# Nanobody mutations against a Campylobacterales N-acetyltransferase

The surface this nanobody covers on its target, an N-acetyltransferase from Campylobacterales, spans helices, strands and two tyrosine-bearing loops, mixing aromatic patches with charged side chains. Every structure and binding outcome here comes from computation, not measurement.

Target sequence: MILKAQKYHLEALYQIEQECFGDDIYMLSKNNIAYHIKKGNILIYLSNQKIAGYILTINYKHSIRIYSLAIRQEFLKMGIATKLCQKVIQTSAKKVYLEVRKSNQIAIKLYEKLGFKIIKELPLYYQNEDGLKMLYS

Starting nanobody: QVQLVESGGGVVQPGRSLRLSCAASGFTVDDYDMGWYRQAPGKQRELVAYIYAFGLGTRYADSVKGRFTISRDNSKNTMYLQMNSLKPEDTAVYYCARSDGAHSPGEYWGQGTQVTVSS

Folding the sequences together gives this model.
Amino acid sequence: MILKAQKYHLEALYQIEQECFGDDIYMLSKNNIAYHIKKGNILIYLSNQKIAGYILTINYKHSIRIYSLAIRQEFLKMGIATKLCQKVIQTSAKKVYLEVRKSNQIAIKLYEKLGFKIIKELPLYYQNEDGLKMLYS
Amino acid sequence: QVQLVESGGGVVQPGRSLRLSCAASGFTVDDYDMGWYRQAPGKQRELVAYIYAFGLGTRYADSVKGRFTISRDNSKNTMYLQMNSLKPEDTAVYYCARSDGAHSPGEYWGQGTQVTVSS
Repeated sequence: MILKAQKYHLEALYQIEQECFGDDIYMLSKNNIAYHIKKGNILIYLSNQKIAGYILTINYKHSIRIYSLAIRQEFLKMGIATKLCQKVIQTSAKKVYLEVRKSNQIAIKLYEKLGFKIIKELPLYYQNEDGLKMLYS
Repeated sequence: QVQLVESGGGVVQPGRSLRLSCAASGFTVDDYDMGWYRQAPGKQRELVAYIYAFGLGTRYADSVKGRFTISRDNSKNTMYLQMNSLKPEDTAVYYCARSDGAHSPGEYWGQGTQVTVSS
């Protein structure tokens, strides 16, 4: 079940951010997540009354950027990331782009199946690893 | 075309101040997370200060907290780093960058400006 995040989901979303990105110096703050909830920028996936994951998008004049995509560890390999990305693609008239670690072959294959194309290599984008920029149009 | 151009570097004595500028083109500075990074000779590039999109806050490396301030001026499409109480260990090339997504330093970087703090 894919829904727009509501204010009362804030604590759960912050916990998912901490679980997935707690070692990341760019981890989203609770205040940042609250802002994006208010703007309607976050879709959540509910599974068995739990938030299994979320996708955060930023809507620009001519494109949409997937700003963050996080799936809780216990819900991995259930096609949830695919379903969240499909919802963004199906409801958008704009091109969609994202960045991904070059070594993350599972995610790259998932995005390619969804119709994303690799358009640029990003040398040492992830500090010690190259990144890929992918585009759906 | 996204471009970032740093300026304001120089040679200063310890305890003095400098203000770095990052002039941006091809995008609106307030719409993206942005940051200042530095690289001393023989060291890895490190985050100095970070500013979240939409005025949602700032972060600082522990070594610069209370001395450095990151800010933006949307009317000039420019990001700033005010560096006060400079120390010799602040000597580095300083870079600005735009983040294209959470959890990453960014795709677009300036060419850097040298800051040298020596007596």

Residues are numbered sequentially along each chain, not by an antibody scheme. Each round mutates the working design, meaning the best variant so far.

## Round 1: Y52F

In CDR2, binder Y52 hydrogen-bonds to the target's M27 backbone and rests against N32. Can Y52F be ordered without expecting weaker binding?

Prediction: Yes, binding should improve greatly. F52 gives up the hydrogen bond and settles against target Y26 and L28, suggesting that this spot prefers a ring without a polar tip. Y52F joins the working design.

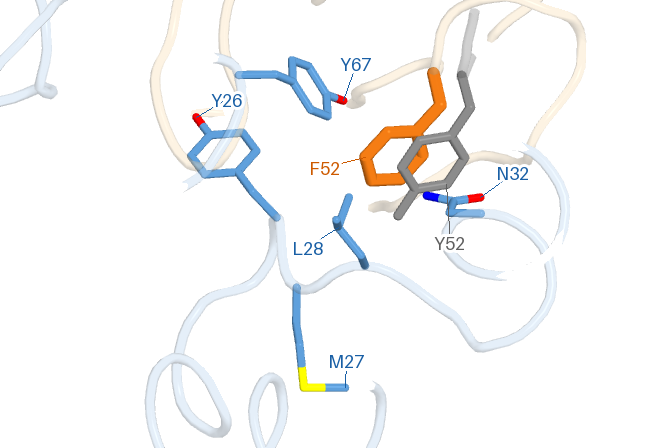
Y52F near target Y26, M27, L28 and N32, with the old side chain gray, the new one orange and target residues blue. Each close-up shows one of several predicted models, with close polar atoms joined by dashes; the text goes by what most predictions agree on, which may be fewer bonds.

## Round 2: D100W

In CDR3, binder D100 forms a salt bridge with target R65 but lies near the similarly charged E99. Does D100W give better predicted affinity than the working design?

Prediction: No, about equal affinity, so D100 stays. W100 touches target Y60, R65, E99 and K133, and its backbone hydrogen-bonds to R65. Added contact and relieved repulsion may simply offset the lost salt bridge.

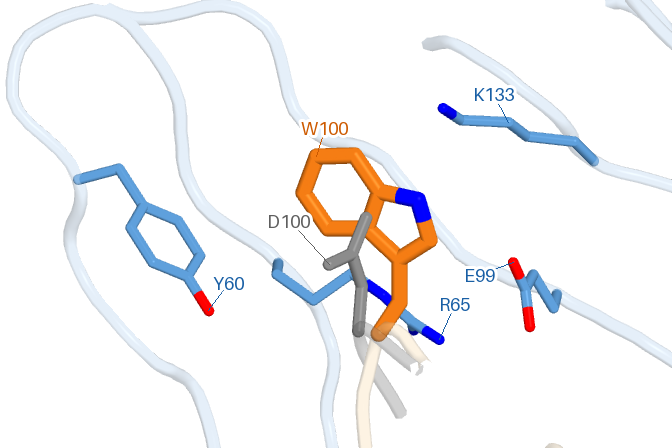
D100W with target Y60, R65, E99 and K133.

## Round 3: D100Y

D100Y replaces the same binder aspartate, paired with target R65, with a single ring. Would the modelling prefer this variant for engaging the target?

Prediction: No; neither binds better, and D100 remains. Y100 lies against target R65 and bonds to it through the backbone. The negative charge appears dispensable here.

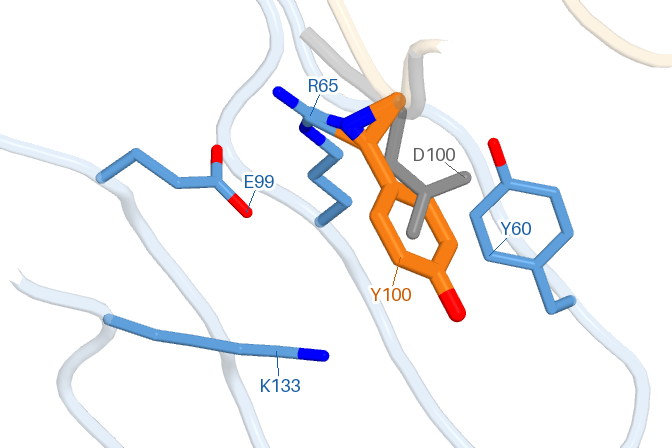
D100Y with target Y60, R65, E99 and K133.

## Round 4: L56Q

Binder L56, in CDR2, leans on N32 and Y35 of a target helix. Is L56Q expected to reduce affinity?

Prediction: Yes, it reduces it. Q56 keeps both contacts and adds a backbone hydrogen bond to target N32, but binder R59 loses its bond to the target's I25 backbone. A polar amide probably suits this patch less well than leucine, which stays.

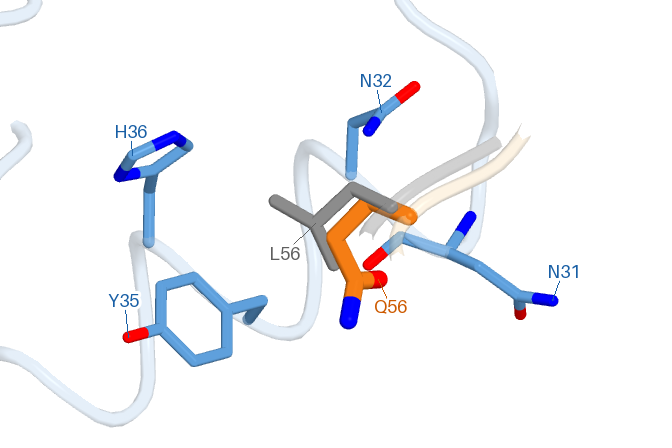
L56Q beside target N31, N32, Y35 and H36.

## Round 5: D33L

Binder D33, in CDR1, touches and hydrogen-bonds to Y67 on a target strand. Is D33L computed to be affinity-enhancing, affinity-reducing or neutral?

Prediction: Strongly affinity-reducing, so D33 is kept. No reliable bound arrangement emerges. Leucine is similar in shape but cannot accept a side-chain hydrogen bond, which may explain the loss.

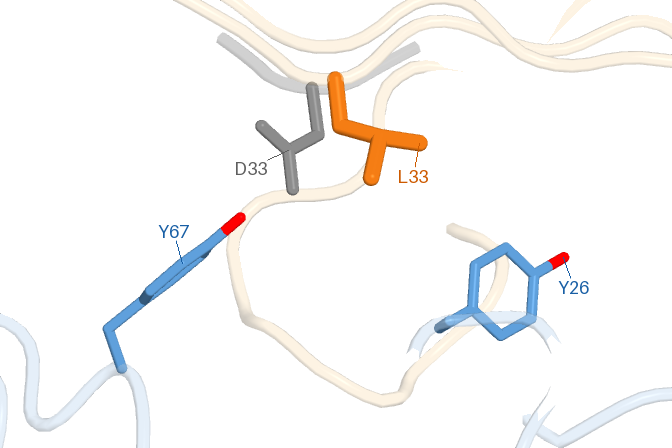
D33L with target Y26 and Y67.

## Round 6: F52M

Binder F52 sits against target loop residues Y26 and L28. Can F52M be ordered with no expected loss of binding?

Prediction: No, binding likely drops sharply, and F52 stays. The variant cannot be placed on the target with confidence, so its contacts are unknown. Flexible methionine, though hydrophobic, may be a poor substitute for a flat ring.

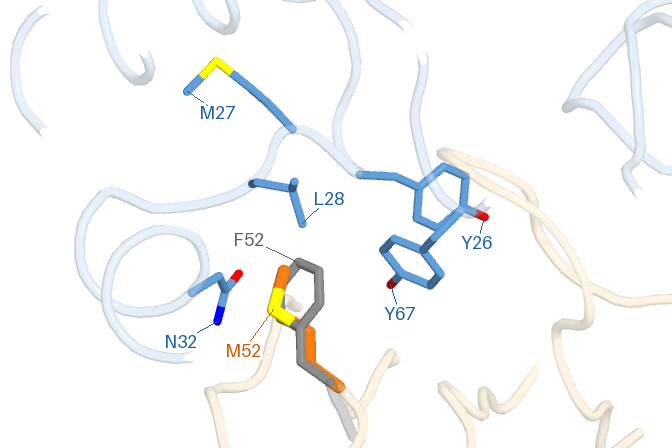
F52M with target Y26, M27, L28, N32 and Y67.

## Round 7: L56G

L56G removes the binder side chain that covers target N32 and Y35. Does it give better modelled affinity than the working design?

Prediction: No, much poorer affinity, and the mutation is dropped. Both contacts vanish, and G56 makes only a backbone hydrogen bond to target S29. Lost packing and a more flexible loop are plausible causes.

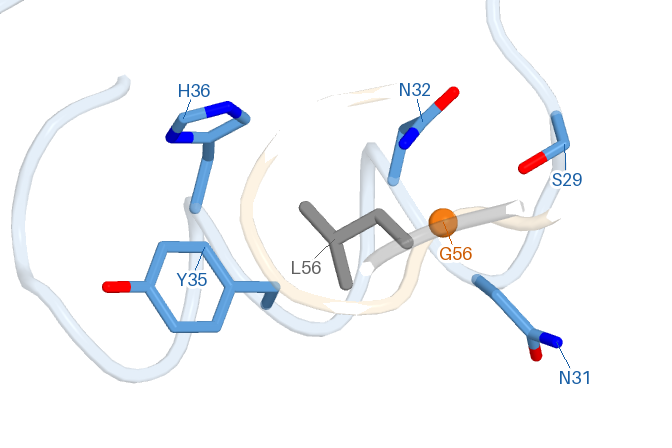
L56G near target S29, N32, Y35 and H36.

## Round 8: L56S

L56S puts a small polar residue where the binder's leucine meets target N32 and Y35. Would this variant be preferred on predicted binding?

Prediction: No, the working design binds better and is retained. S56 touches target Y35, and its backbone hydrogen-bonds to N32. Gains elsewhere, including a bond from binder H103 to target S68, apparently do not make up for the smaller nonpolar surface.

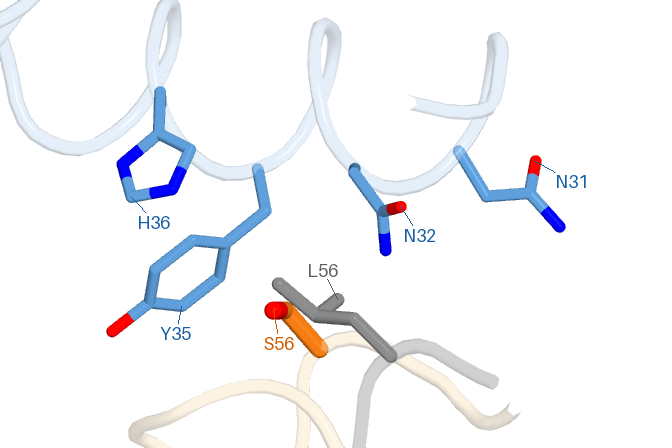
L56S beside target N31, N32, Y35 and H36.

## Round 9: D33V

D33V swaps the binder carboxylate that bonds to target Y67 for a compact nonpolar group. Does it reduce computed affinity?

Prediction: Yes, it reduces it severely, so D33 remains. As with leucine, no dependable pose is found. Two nonpolar residues of different sizes faring alike suggests that the polar interaction matters.

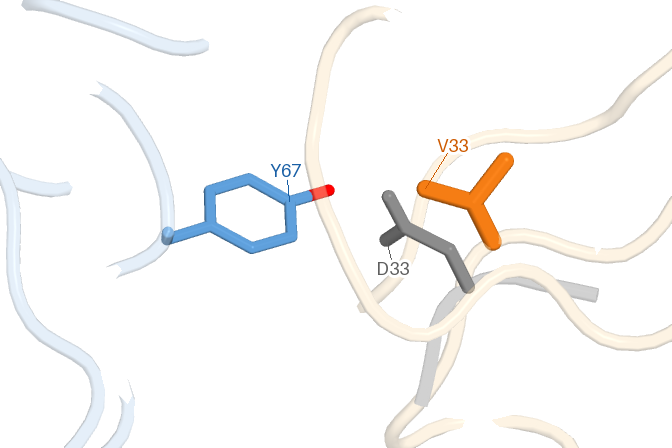
D33V with target Y67.

## Round 10: L56I

L56I shifts the branch point of the binder side chain lying on target N32 and Y35. Should its predicted effect be classed as affinity-enhancing, affinity-reducing or neutral?

Prediction: Affinity-reducing, and L56 stays. I56 keeps both contacts and gains a backbone bond to target N32, while binder R59 loses its bond to target I25, as with glutamine. Leucine's shape seems to count along with its hydrophobicity.

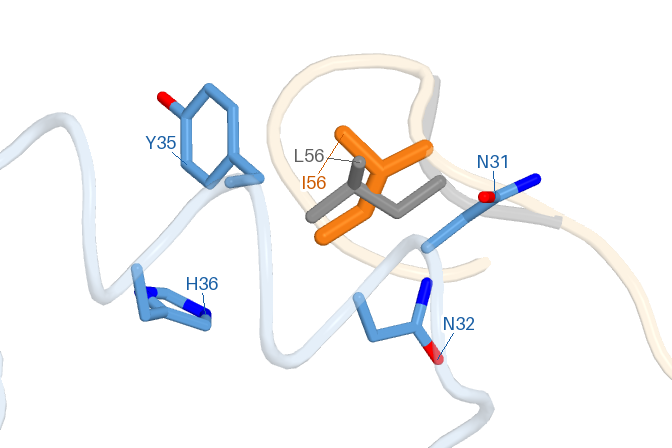
L56I beside target N31, N32, Y35 and H36.

## Round 11: P105D

Binder P105, in CDR3, nestles against target loop residues Y125 and Y126, with a backbone hydrogen bond to Y125. Can P105D be ordered without a predicted cost to binding?

Prediction: Yes, binding should improve greatly. D105 hydrogen-bonds to target Y26, pairs backbone to backbone with Y125 and touches Q127. Nearby, binder D100 gains a salt bridge to target K133, and binder G101 a backbone bond to target Y125. Aspartate offers a carboxylate and a backbone NH, both absent from proline, which probably help it link the two target loops. P105D is carried forward with Y52F.

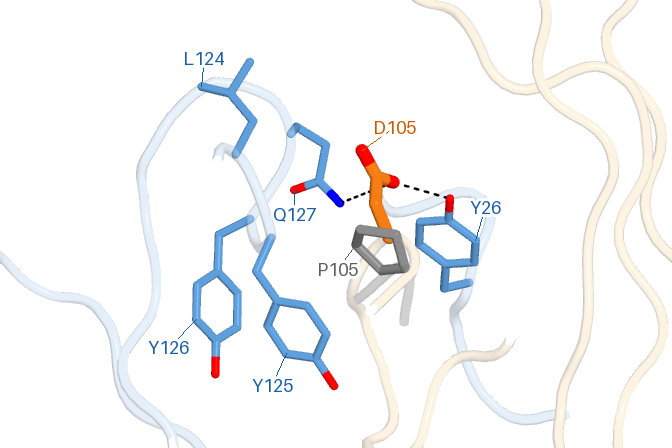
P105D with target Y26, L124, Y125, Y126 and Q127.

## Round 12: F52I

F52I replaces the binder ring that contacts target Y26 and L28 with a branched aliphatic group. Does it give better expected affinity than the working design?

Prediction: No, far poorer affinity, so F52 is kept. The nanobody docks differently, with I52 against target Y67. The ring may help hold the original orientation.

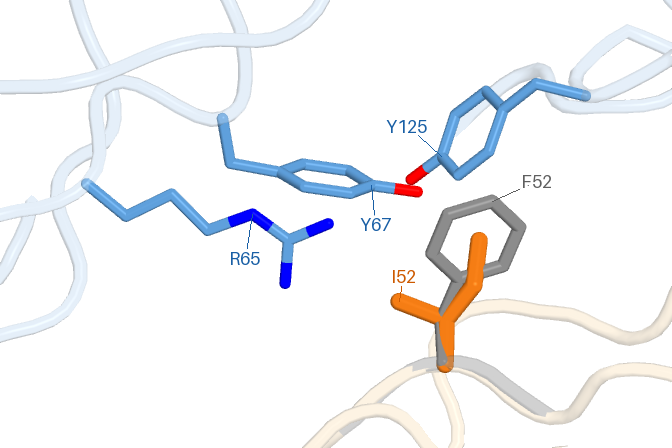
F52I with target R65, Y67 and Y125, the previous binder superimposed on the variant's pose.

## Round 13: G101S

Binder G101, in CDR3, hydrogen-bonds to target Y125 through its backbone. Would the modelling favor G101S over the working design?

Prediction: Yes, it binds better. S101 keeps that bond, adds side-chain hydrogen bonds to target E99 and Y125, and touches Y67. Binder D100 loses both its salt bridge with target K133 and its unfavorable closeness to E99. The small hydroxyl likely satisfies polar groups that glycine cannot reach. G101S joins the working design.

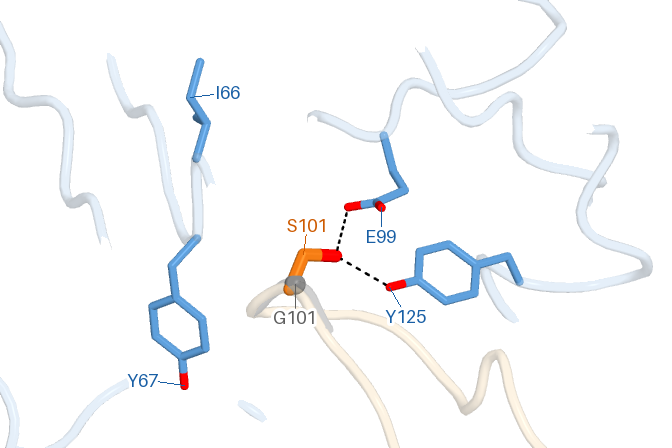
G101S with target I66, Y67, E99 and Y125.

## Round 14: F52S

Binder F52 now rests on target Y26. Is F52S expected to reduce affinity?

Prediction: Yes, by a wide margin, and F52 stays. S52 only grazes target N32, and binder D31 loses its backbone bond to target Y60. Serine is probably too small and polar to fill the ring's place.

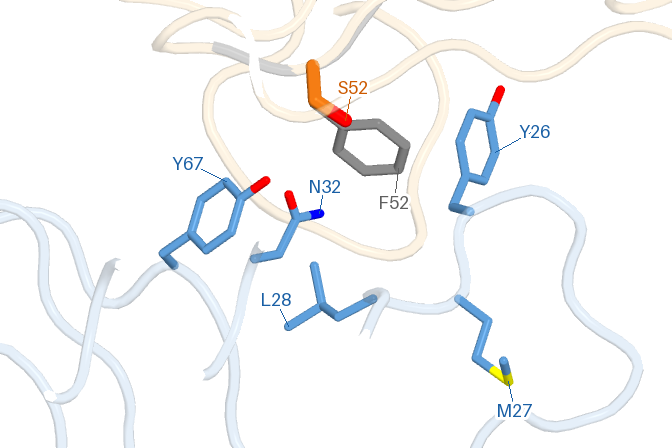
F52S with target Y26, M27, L28, N32 and Y67.

## Round 15: R59W

Binder R59, in CDR2, lies along target I25 and hydrogen-bonds to the backbones of I25 and M27. Is R59W modelled as affinity-enhancing, affinity-reducing or neutral?

Prediction: Affinity-reducing, so R59 remains. W59 still contacts target I25 but makes neither bond. That loss seems to outweigh new bonds from binder D100 to target Y125 and K133.

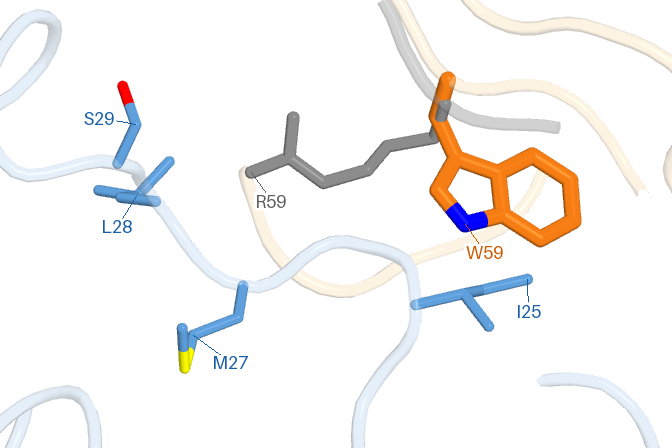
R59W near target I25, M27, L28 and S29.

## Round 16: Y32V

Binder Y32, in CDR1, sits against Y60 on a target strand. Can Y32V be ordered without expecting to lose binding?

Prediction: Yes, binding should hold steady. V32 scarcely reaches target Y60, while binder S99 and E107 gain contacts with target Y125. Either the ring contributes little or these gains compensate. With no advantage to valine, Y32 stays.

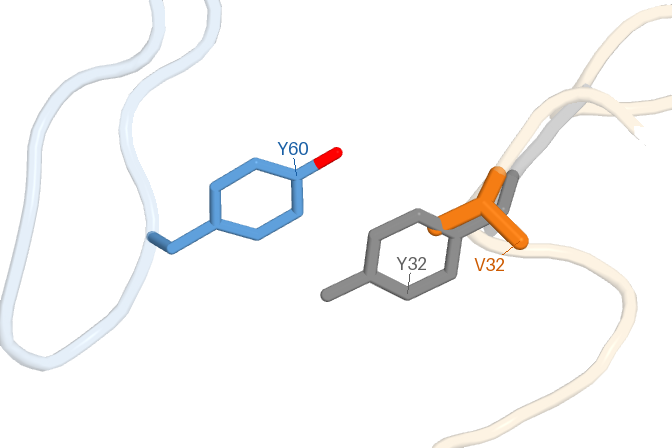
Y32V with target Y60.

## The final design: Y52F+G101S+P105D

The best variant in the series is Y52F+G101S+P105D. It is predicted to bind far better than the starting nanobody, with a confidently modelled interface.

Final sequence: QVQLVESGGGVVQPGRSLRLSCAASGFTVDDYDMGWYRQAPGKQRELVAYIFAFGLGTRYADSVKGRFTISRDNSKNTMYLQMNSLKPEDTAVYYCARSDSAHSDGEYWGQGTQVTVSS

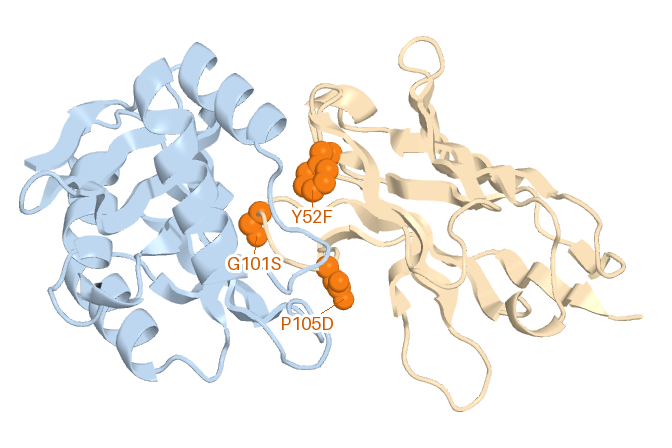
The whole final complex, with the target pale blue, the binder pale orange and the Y52F+G101S+P105D side chains as orange spheres.

## What this target wants from a binder

In CDR2, the predictions favor specific nonpolar shapes: phenylalanine at binder position 52 against target Y26, and leucine at 56 against target N32 and Y35. They also favor well-placed polar groups: binder D33 for target Y67, binder R59 for the target's I25 and M27 backbones, binder S101 for target E99 and Y125, and binder D105 for target Y26, Y125 and Q127.

Binder Y37, L47, Y50, F54, A102, H103, S104 and E107 also line the modelled interface, but no mutation tests them. Binder position 100 tolerates tryptophan or tyrosine, and 32 tolerates valine, without predicted gain.

The predictions argue against nonpolar residues at binder position 33, tryptophan at 59, removing or hydroxylating the ring at 52, and making 56 smaller, more polar or differently branched.